Design review of an antibody Fv against an ABM domain-containing protein

Target, an ABM domain-containing protein from the Terrabacteria group: MHARLVRFGLPPGSRPVFEALAADLRPLIEARPGCCGVTFFGDDADGQWGMFVLWASQEDANGAAAVMRPRLDAHLRGHLQAPPDTRLFDVIEAT

Starting Fv: VH: QVQLVQSGAEVKKPGSSVKVSCKASGYSFSVFFLHWVRQAPGQGLEWIGYILPYRGNTEYNQNFKDKATITADESTNTAYMELSSLRSEDTAFYFCARLDDEPHYWGQGTTVTVSS VL: DIQLTQSPSSLSASVGDRVTMSCKSSQSIYSVYIGKYNLAWYQQKPGKAPKLLIYWADELASGVPSRFSGSGSGTDFTLTISSLQPEDIATYYCHQNDVRSTFGGGTKLEIK

Predicted structure:
């Protein structure tokens, strides 16, 4: 199991932009093979936003990223001034 | 190793149809775009369209929306492109390709010849 | 739809020359997700599938000689061959794959 973490900064007043992004992407991500969950998050005061997706395999995560890129670009174009911080992690089981 | 293996050359009469296959191996077929590209003799590359096999979602170049039909069979990891109402102008070399981020993968190509 | 315009359509140069060719996009092809322009350059020799040279406008693909380089921003992009070799005779295409895929018309490179 793998976790995809995406974080990015948006200018002040961008909460509606992020909410539109989340509403569009959530059903598409959840319908992908291997999706085990998606969470959208933000800190409006610092302008820091992101999402976290659990994937059954690295291939599922990579395939999803390729398909989601144009939609992410469409929502974020004109609002981002730096590329997102994007990382894929192994999930560590803790009991 | 990723491979895209296409069906063999086709010779067709005007007004008929042809279905070209592209069998994928070495990657998860269902979750990546698979593209079709043509190249008429002495001409440049022309994008026809793509399919995402998982949901069967397709997009087409406007010039091909009434000419080409792209499908996929997830059980055989095979994509298909059907060309209808063939004309001599459809004579070309046809490729399937995975054109996401590096690396890119191309099929060996399929010649379709339309002659009376 | 995004159109890619390549110039020149054909080019003649001598072995050892520095060669440049241009690709212009009808609109921005910047990927904010990648942080780069989603423009690729392909080399195609007769009877063969295209070979990827450059992706993300300036990244050299694996196994491609370092004499090839890509540059550009906005809508204007350039492929450069620093010292032309005989095996570089080919047609070169630019390509974008942001929403729908588009190829440029190609630049045919010949040796004098």

Heavy and light chain residues carry the prefixes H: and L:, target residues carry none, and numbering is sequential along each chain. All structures and binding effects here are computed predictions rather than laboratory measurements.

The site is largely helical. In the starting model, CDR-H1 and CDR-H2 cover Ala31, Arg32 and Pro33, with CDR-H1 also reaching Glu59, Gly63 and Val67. CDR-L1 and CDR-L3 meet the stretch from Arg69 to Leu80, where charged residues alternate with leucines.

Round 1. Against the running best, the L:S31R variant is predicted to lose heavily on affinity. L:Ser31 in CDR-L1 hydrogen-bonds to Asp73, and the variant has no reliable pose. Arginine could in principle pair with Asp73, but its length and the nearby Arg69 and Arg77 probably count against it.

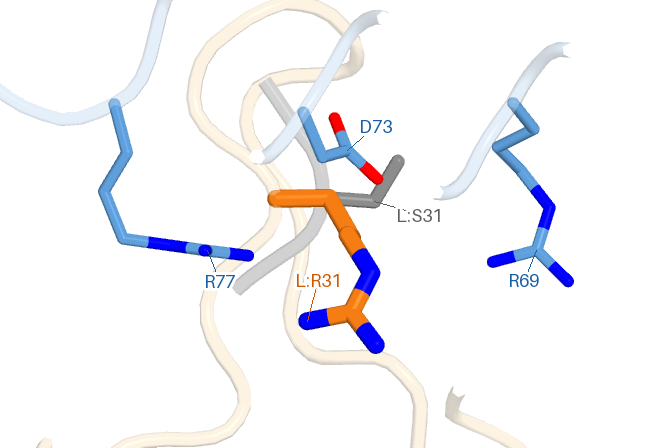
L:S31R overlaid on the earlier pose near Arg69, Asp73 and Arg77, with the old side chain gray, the new one orange and target residues blue. These views use one predicted model apiece and draw its polar contacts as dashes; the discussion ignores those that don't recur across predictions.

Round 2. Taken alone, the L:D98S variant is expected to bind far less tightly than the running best. L:Asp98 in CDR-L3 sits near the like-charged Asp73 but forms a salt bridge with Arg77. The serine variant cannot be placed confidently, suggesting that the short carboxylate is worth more than the repulsion costs.

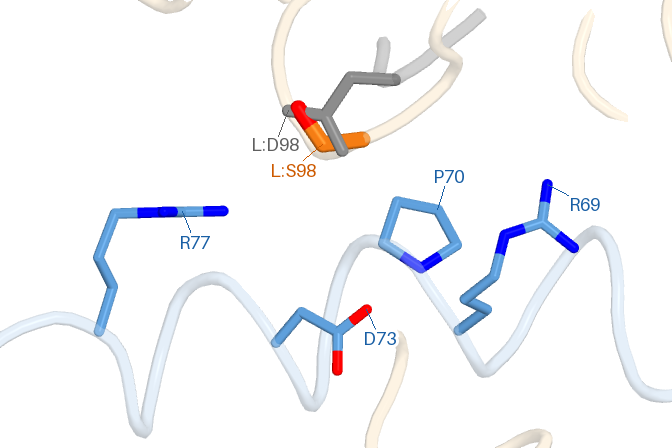
L:D98S with Arg69, Pro70, Asp73 and Arg77.

Round 3. If you make H:F32L, predicted binding drops sharply. H:Phe32 in CDR-H1 rests against Gly63, and the variant's pose is uncertain. Glycine leaves the helix backbone exposed, which a flat ring may cover better than a smaller side chain does.

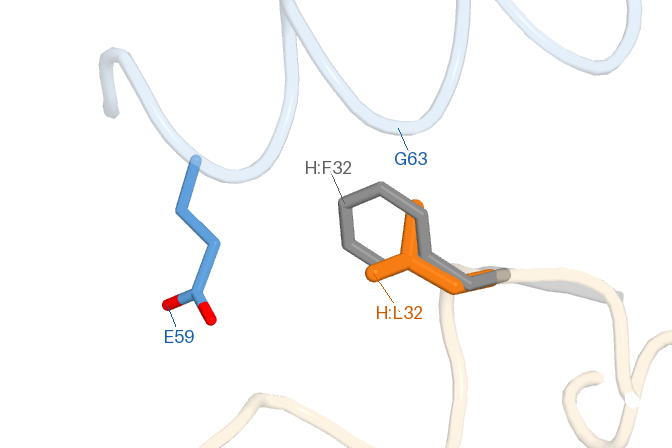
H:F32L with Glu59 and Gly63.

Round 4. Against the running best, the variant with H:Y27K, L:Y30I and L:D98Y loses on predicted affinity. H:Tyr27 only grazes Glu59, L:Tyr30 bonds to Arg77 through its backbone, and L:Asp98 supplies the salt bridge. No dependable pose emerges. Removing that carboxylate echoes round 2, though the edits cannot be separated.

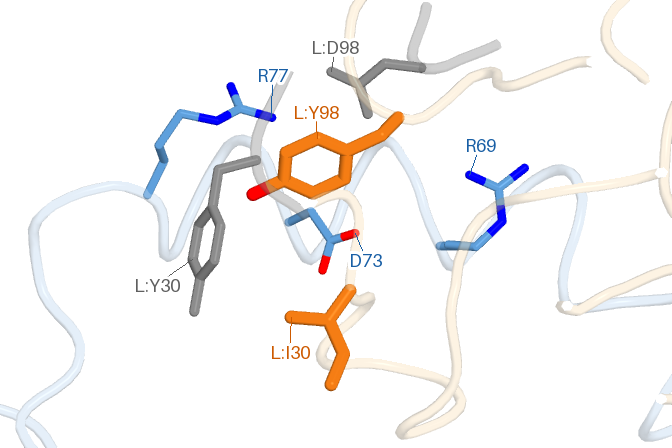
L:D98Y and L:Y30I with Arg69, Asp73 and Arg77.

Round 5. Taken together, H:V31T, H:F32S and L:V32E are expected to give much weaker binding. H:Val31 lies against Pro33 and bonds to Arg32 through its backbone, H:Phe32 covers Gly63, and L:Val32 nestles against Asp73, Leu76 and Leu80. The variant has no settled placement. Each edit makes a nonpolar side chain polar, plausibly weakening packing on both chains.

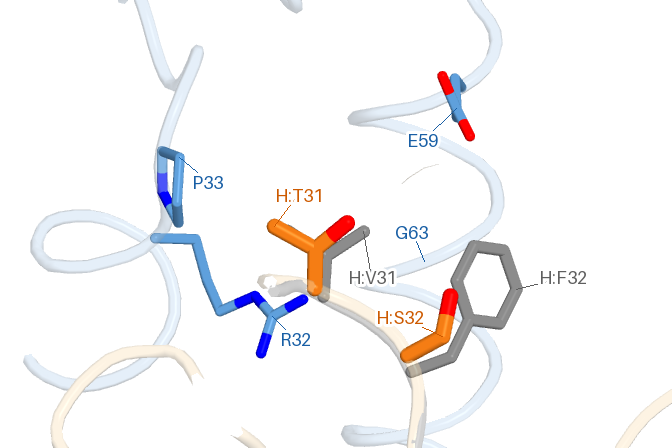
H:V31T and H:F32S overlaid on the earlier pose near Arg32, Pro33, Glu59 and Gly63.

Round 6. If you make L:Y33Q, L:G35F and L:N38G in CDR-L1, modelled binding falls steeply. L:Tyr33 lies against Arg69 and Leu72, while L:Gly35 and L:Asn38 merely brush Pro83 and Arg69, respectively. With no trustworthy pose, both the missing ring and an altered loop shape are possible causes.

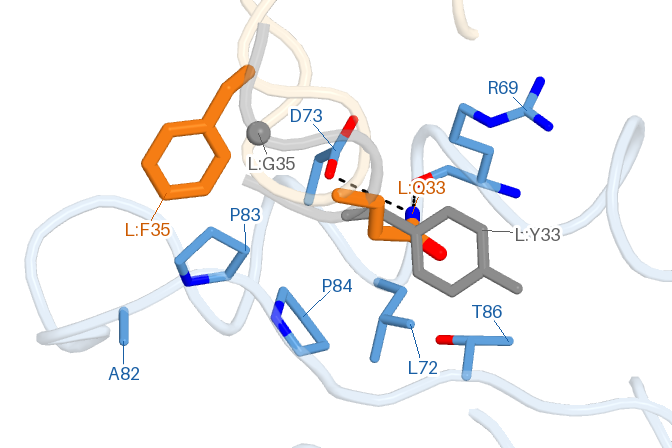
L:Y33Q and L:G35F with Arg69, Leu72, Asp73, Pro83 and Pro84.

Round 7. Against the running best, the variant with H:V31P, H:Y54F and H:D100E is predicted to lose badly on affinity. H:Tyr54 in CDR-H2 leans on Arg32 and Pro33 and hydrogen-bonds to the Ala31 backbone, while H:Asp100 in CDR-H3 skims Ala66. The new pose is unresolved. Phenylalanine lacks the bonding hydroxyl, and proline constrains the backbone that meets Arg32, so either could contribute.

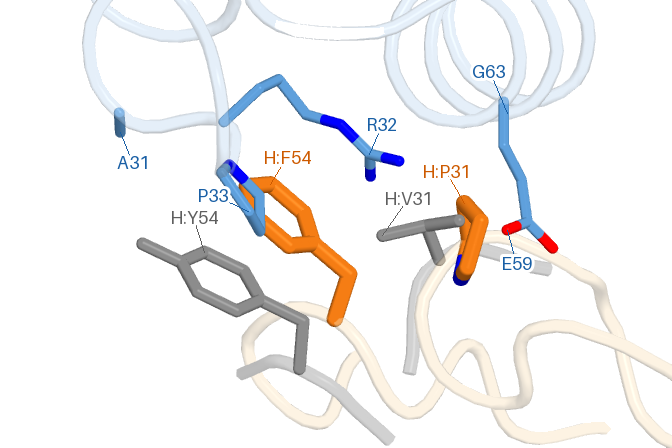
H:V31P and H:Y54F overlaid on the earlier pose near Ala31, Arg32 and Pro33.

Round 8. Taken together, H:D101I, L:Y30F and L:D98E are expected to bind far less tightly than the running best. H:Asp101 in CDR-H3 has only glancing contact with Arg69, while L:Tyr30 and L:Asp98 hold Arg77. No reliable pose is found. The light-chain edits look conservative, but this combination cannot show whether they are harmless.

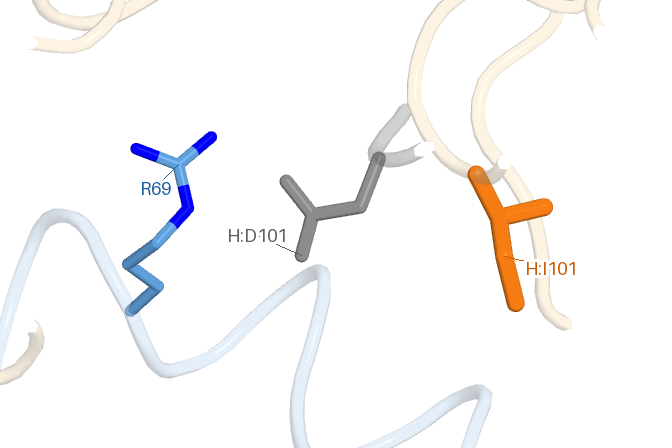
H:D101I overlaid on the earlier pose near Arg69.

Round 9. If you make L:Y33N, predicted binding goes down sharply. The variant's placement is unclear, but asparagine is too small and polar to reproduce the ring's packing on Arg69 and Leu72. It could still offer the backbone hydrogen bond to Asp73, so the tyrosine side chain itself appears important.

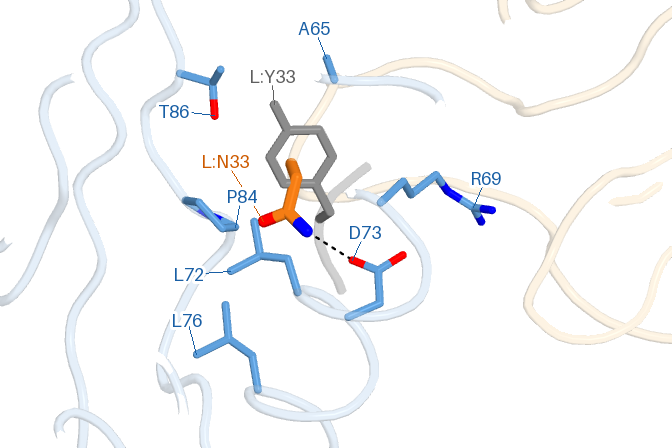
L:Y33N with Arg69, Leu72, Asp73 and Leu76.

Round 10. Against the running best, the L:G35I variant loses heavily on computed affinity. L:Gly35 hardly meets Pro83, and the variant yields no firm pose. Contacts explain little, but CDR-L1 may need glycine's small size or backbone freedom, which would also fit round 6.

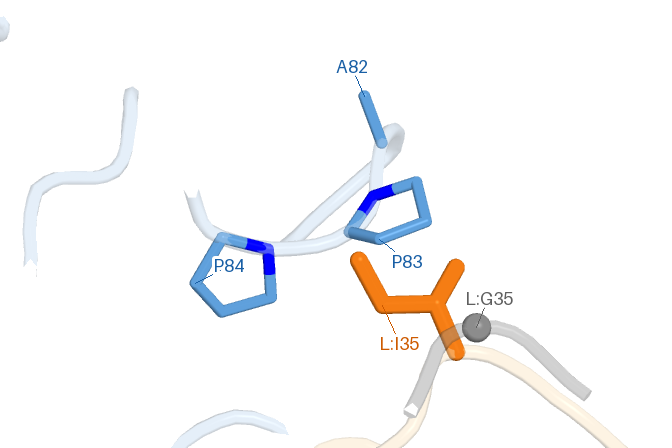
L:G35I overlaid on the earlier pose near Ala82, Pro83 and Pro84.

Round 11. Taken together, H:S28G, H:L52D and L:I29L are expected to bind far more tightly, and the variant becomes the running best. In CDR-H2, H:Leu52 only brushes Arg32 and Val67, whereas H:Asp52 forms a salt bridge with Arg71. H:Gly28 gives up the serine's contacts with Glu59, and light-chain position 29 has no lasting contact before or after. The pose shifts: H:Val31 leaves Arg32 and Pro33 for Val67 and Arg71, H:Phe32 gains Ala66, and H:Phe33 loses Val67. An acid near these arginines is an attractive explanation, but no edit is isolated.

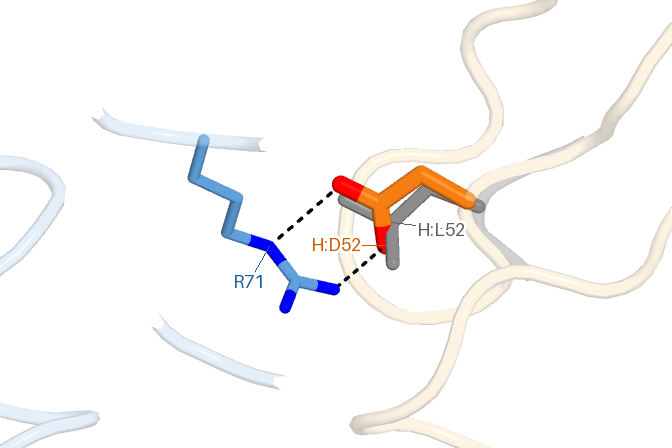
H:L52D near Arg71, with the old binder overlaid on the new pose.

Round 12. If you make L:D98E, predicted binding falls steeply. The aspartate pairs with Arg77, whereas the glutamate makes a salt bridge and a backbone hydrogen bond with Arg69. H:Tyr54 gains Asp24 and H:Glu59 pairs with Arg77, but H:Asp100 loses Pro70 and H:Asp101 loses Ala65 and Arg69. Charge alone seems insufficient here, and the extra methylene may unseat CDR-H3.

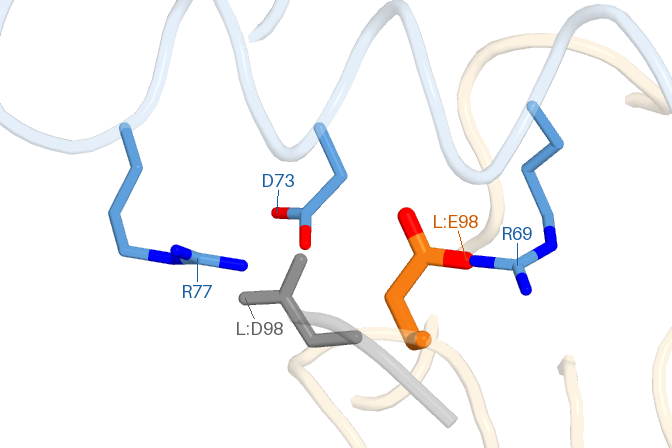
L:D98E with Arg69, Asp73 and Arg77.

Round 13. Against the running best, the variant with L:S31N, L:V32E and L:Y33D is predicted to lose heavily on affinity. In the running best, L:Ser31 touches Arg69, L:Val32 sits among Phe8, Leu72, Leu76, Leu80 and Pro84, and L:Tyr33 contacts Arg4, Met51, Ala65, Met68, Arg69 and Leu72. After the edits the pose moves, L:Asn31 holds no steady contact and L:Glu32 just reaches Thr86. L:Asp33 gains a salt bridge with Arg69 and hydrogen bonds to Arg4 and Thr86, which apparently cannot repay the lost hydrophobic packing.

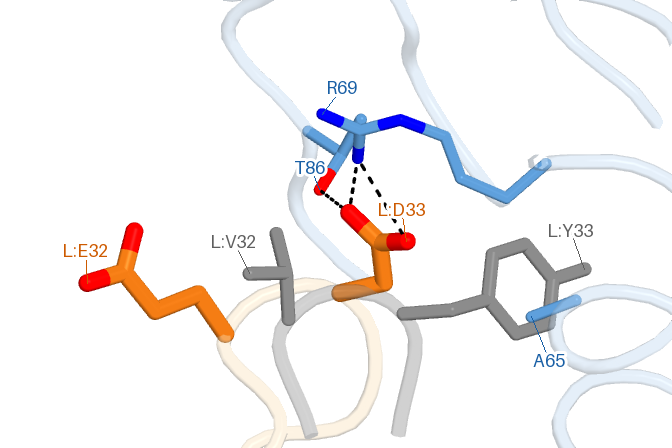
L:Y33D and L:V32E near Ala65, Arg69 and Thr86, with the old binder overlaid on the new pose.

Round 14. Taken alone, the L:Y37N variant is expected to bind more tightly than the running best, and replaces it. Neither side chain at this CDR-L1 position keeps contact with the target, yet the pose shifts. H:Gly28 gains a backbone hydrogen bond to Glu59, and H:Val31 leaves Val67 and Arg71 to meet Glu59 and bond to Arg32 again, while H:Phe32 loses Ala66. The effect is presumably indirect, and local contacts do not explain it.

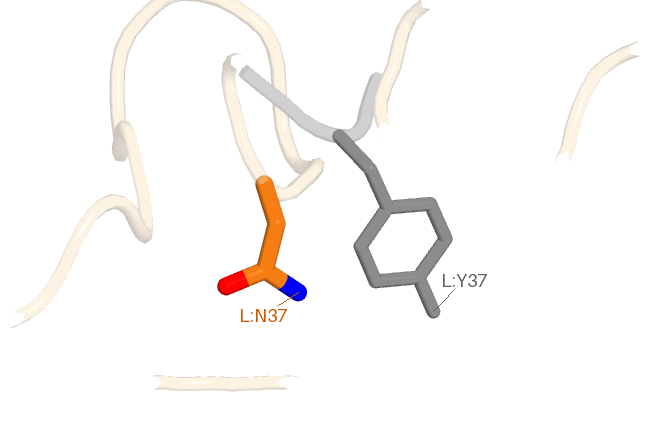
L:Y37N, with no target residue close enough to draw.

Round 15. If you make L:V32T, modelled binding drops sharply. L:Val32 lies against Leu72, Leu76, Leu80 and Pro84, with backbone hydrogen bonds to Asp73 and Thr86. The variant has no credible pose. Threonine nearly matches valine in shape, so burying a hydroxyl is the likely cost, consistent with the glutamate variants.

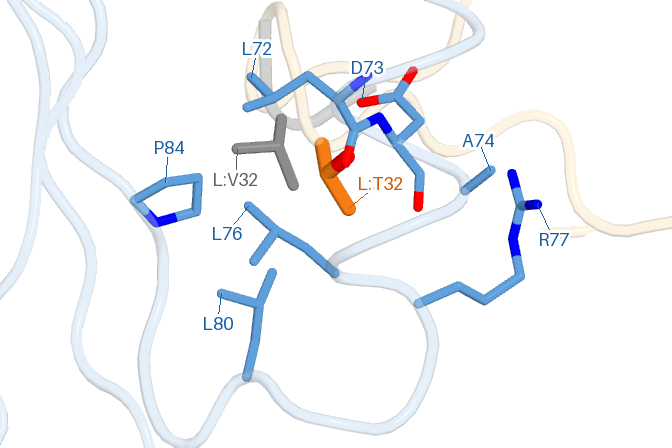
L:V32T overlaid on the earlier pose near Leu72, Asp73, Leu76, Leu80 and Pro84.

Round 16. Against the running best, the H:S30R variant loses badly on predicted affinity. The CDR-H1 serine grazes Arg32 and Pro33, and the arginine only grazes Arg71. The pose shifts, bringing H:Phe32 onto Val67 and H:Phe33 onto Pro70 and Arg71, but breaking the backbone bonds from H:Gly28 to Glu59 and H:Val31 to Arg32. A bulky cation near Arg32 may push the loop away.

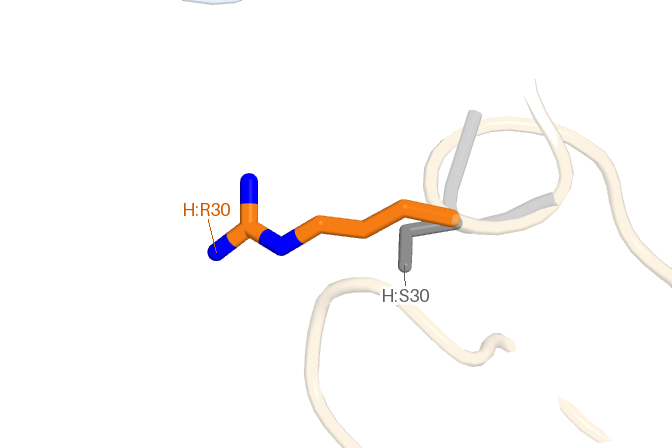
H:S30R, with the old binder overlaid on the new pose and no target residue close enough to draw.

Round 17. Taken together, H:D52Q, L:Y33K and L:N97S are expected to bind far less tightly than the running best. H:Asp52 now pairs with Arg32, L:Tyr33 fills the patch around Met51, Met68 and Leu72, and L:Asn97 bonds to Arg69 through its backbone. The variant cannot be positioned reliably. Neutralizing the acid and putting a charge in the ring's place are both plausible causes.

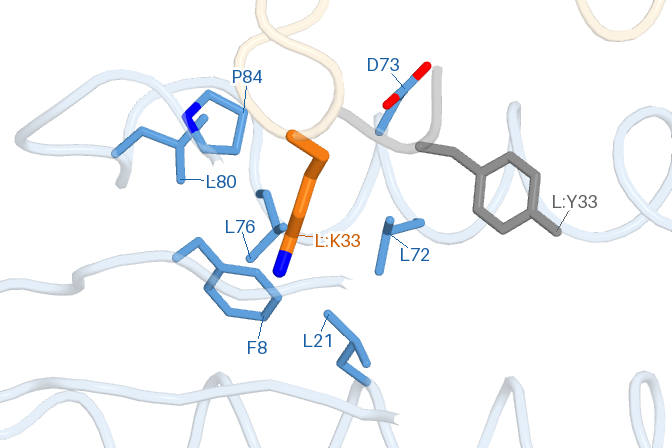
L:Y33K overlaid on the earlier pose near Phe8, Leu72, Asp73 and Leu76.

Round 18. If you make H:V31K, predicted binding stays about the same, and the running best keeps its valine. Lysine retains the backbone bond to Arg32 and the contact with Glu59, adds packing on Pro33 and Asp60, and forms salt bridges with Glu59 and Asp60. These may only offset the cost of desolvating the charges and ordering a flexible side chain.

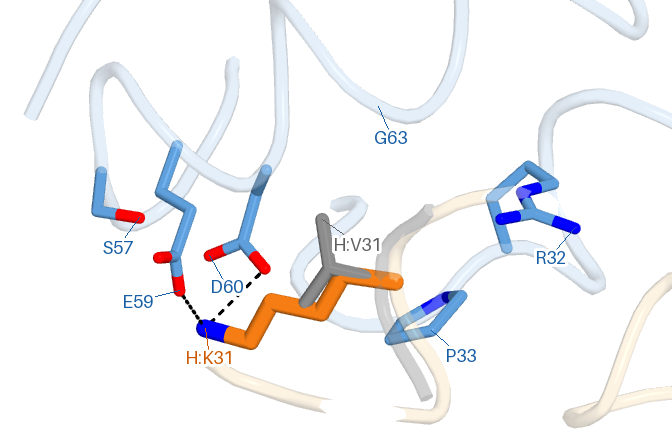
H:V31K with Arg32, Pro33, Glu59 and Asp60.

The best design overall is the round 14 variant, carrying H:S28G, H:L52D, L:I29L and L:Y37N. It is predicted to bind far more tightly than the starting Fv, with moderate confidence in the modelled interface.

Final Fv: VH: QVQLVQSGAEVKKPGSSVKVSCKASGYGFSVFFLHWVRQAPGQGLEWIGYIDPYRGNTEYNQNFKDKATITADESTNTAYMELSSLRSEDTAFYFCARLDDEPHYWGQGTTVTVSS VL: DIQLTQSPSSLSASVGDRVTMSCKSSQSLYSVYIGKNNLAWYQQKPGKAPKLLIYWADELASGVPSRFSGSGSGTDFTLTISSLQPEDIATYYCHQNDVRSTFGGGTKLEIK

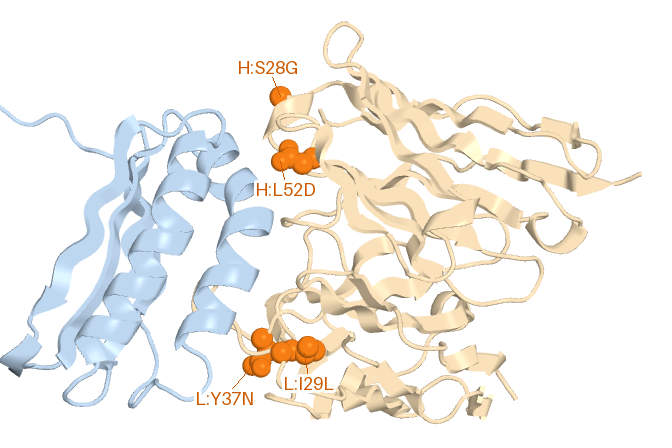
The final complex, with the target pale blue, the binder pale orange and side chains that differ from the start as orange spheres.

For this target, the predictions favor a hydrophobic anchor in CDR-L1: nonpolar L:Val32 against Leu72, Leu76, Leu80 and Pro84, and aromatic L:Tyr33 against Met51, Ala65, Met68, Arg69 and Leu72. Around it they favor small L:Ser31 bonding to Asp73, glycine at L:35, and aspartate at L:98, whose final contact is a backbone bond to Arg69. Asparagine is preferred to tyrosine at L:37, away from the target.

On the heavy chain, the models favor the H:Phe32 ring over Gly63 and a CDR-H1 backbone that reaches Glu59 and Arg32, with either valine or lysine at H:31. An acid at H:52 facing Arg32 and H:Tyr54 against Ala31 and Pro33 belong to the best design, though neither is tested alone.

The predictions argue against polar or charged replacements at L:32 and L:33, arginine at L:31 or H:30, bulk at L:35, and even lengthening L:Asp98 to glutamate. A new salt bridge is not enough by itself to improve predicted binding, especially when it comes at the expense of existing packing.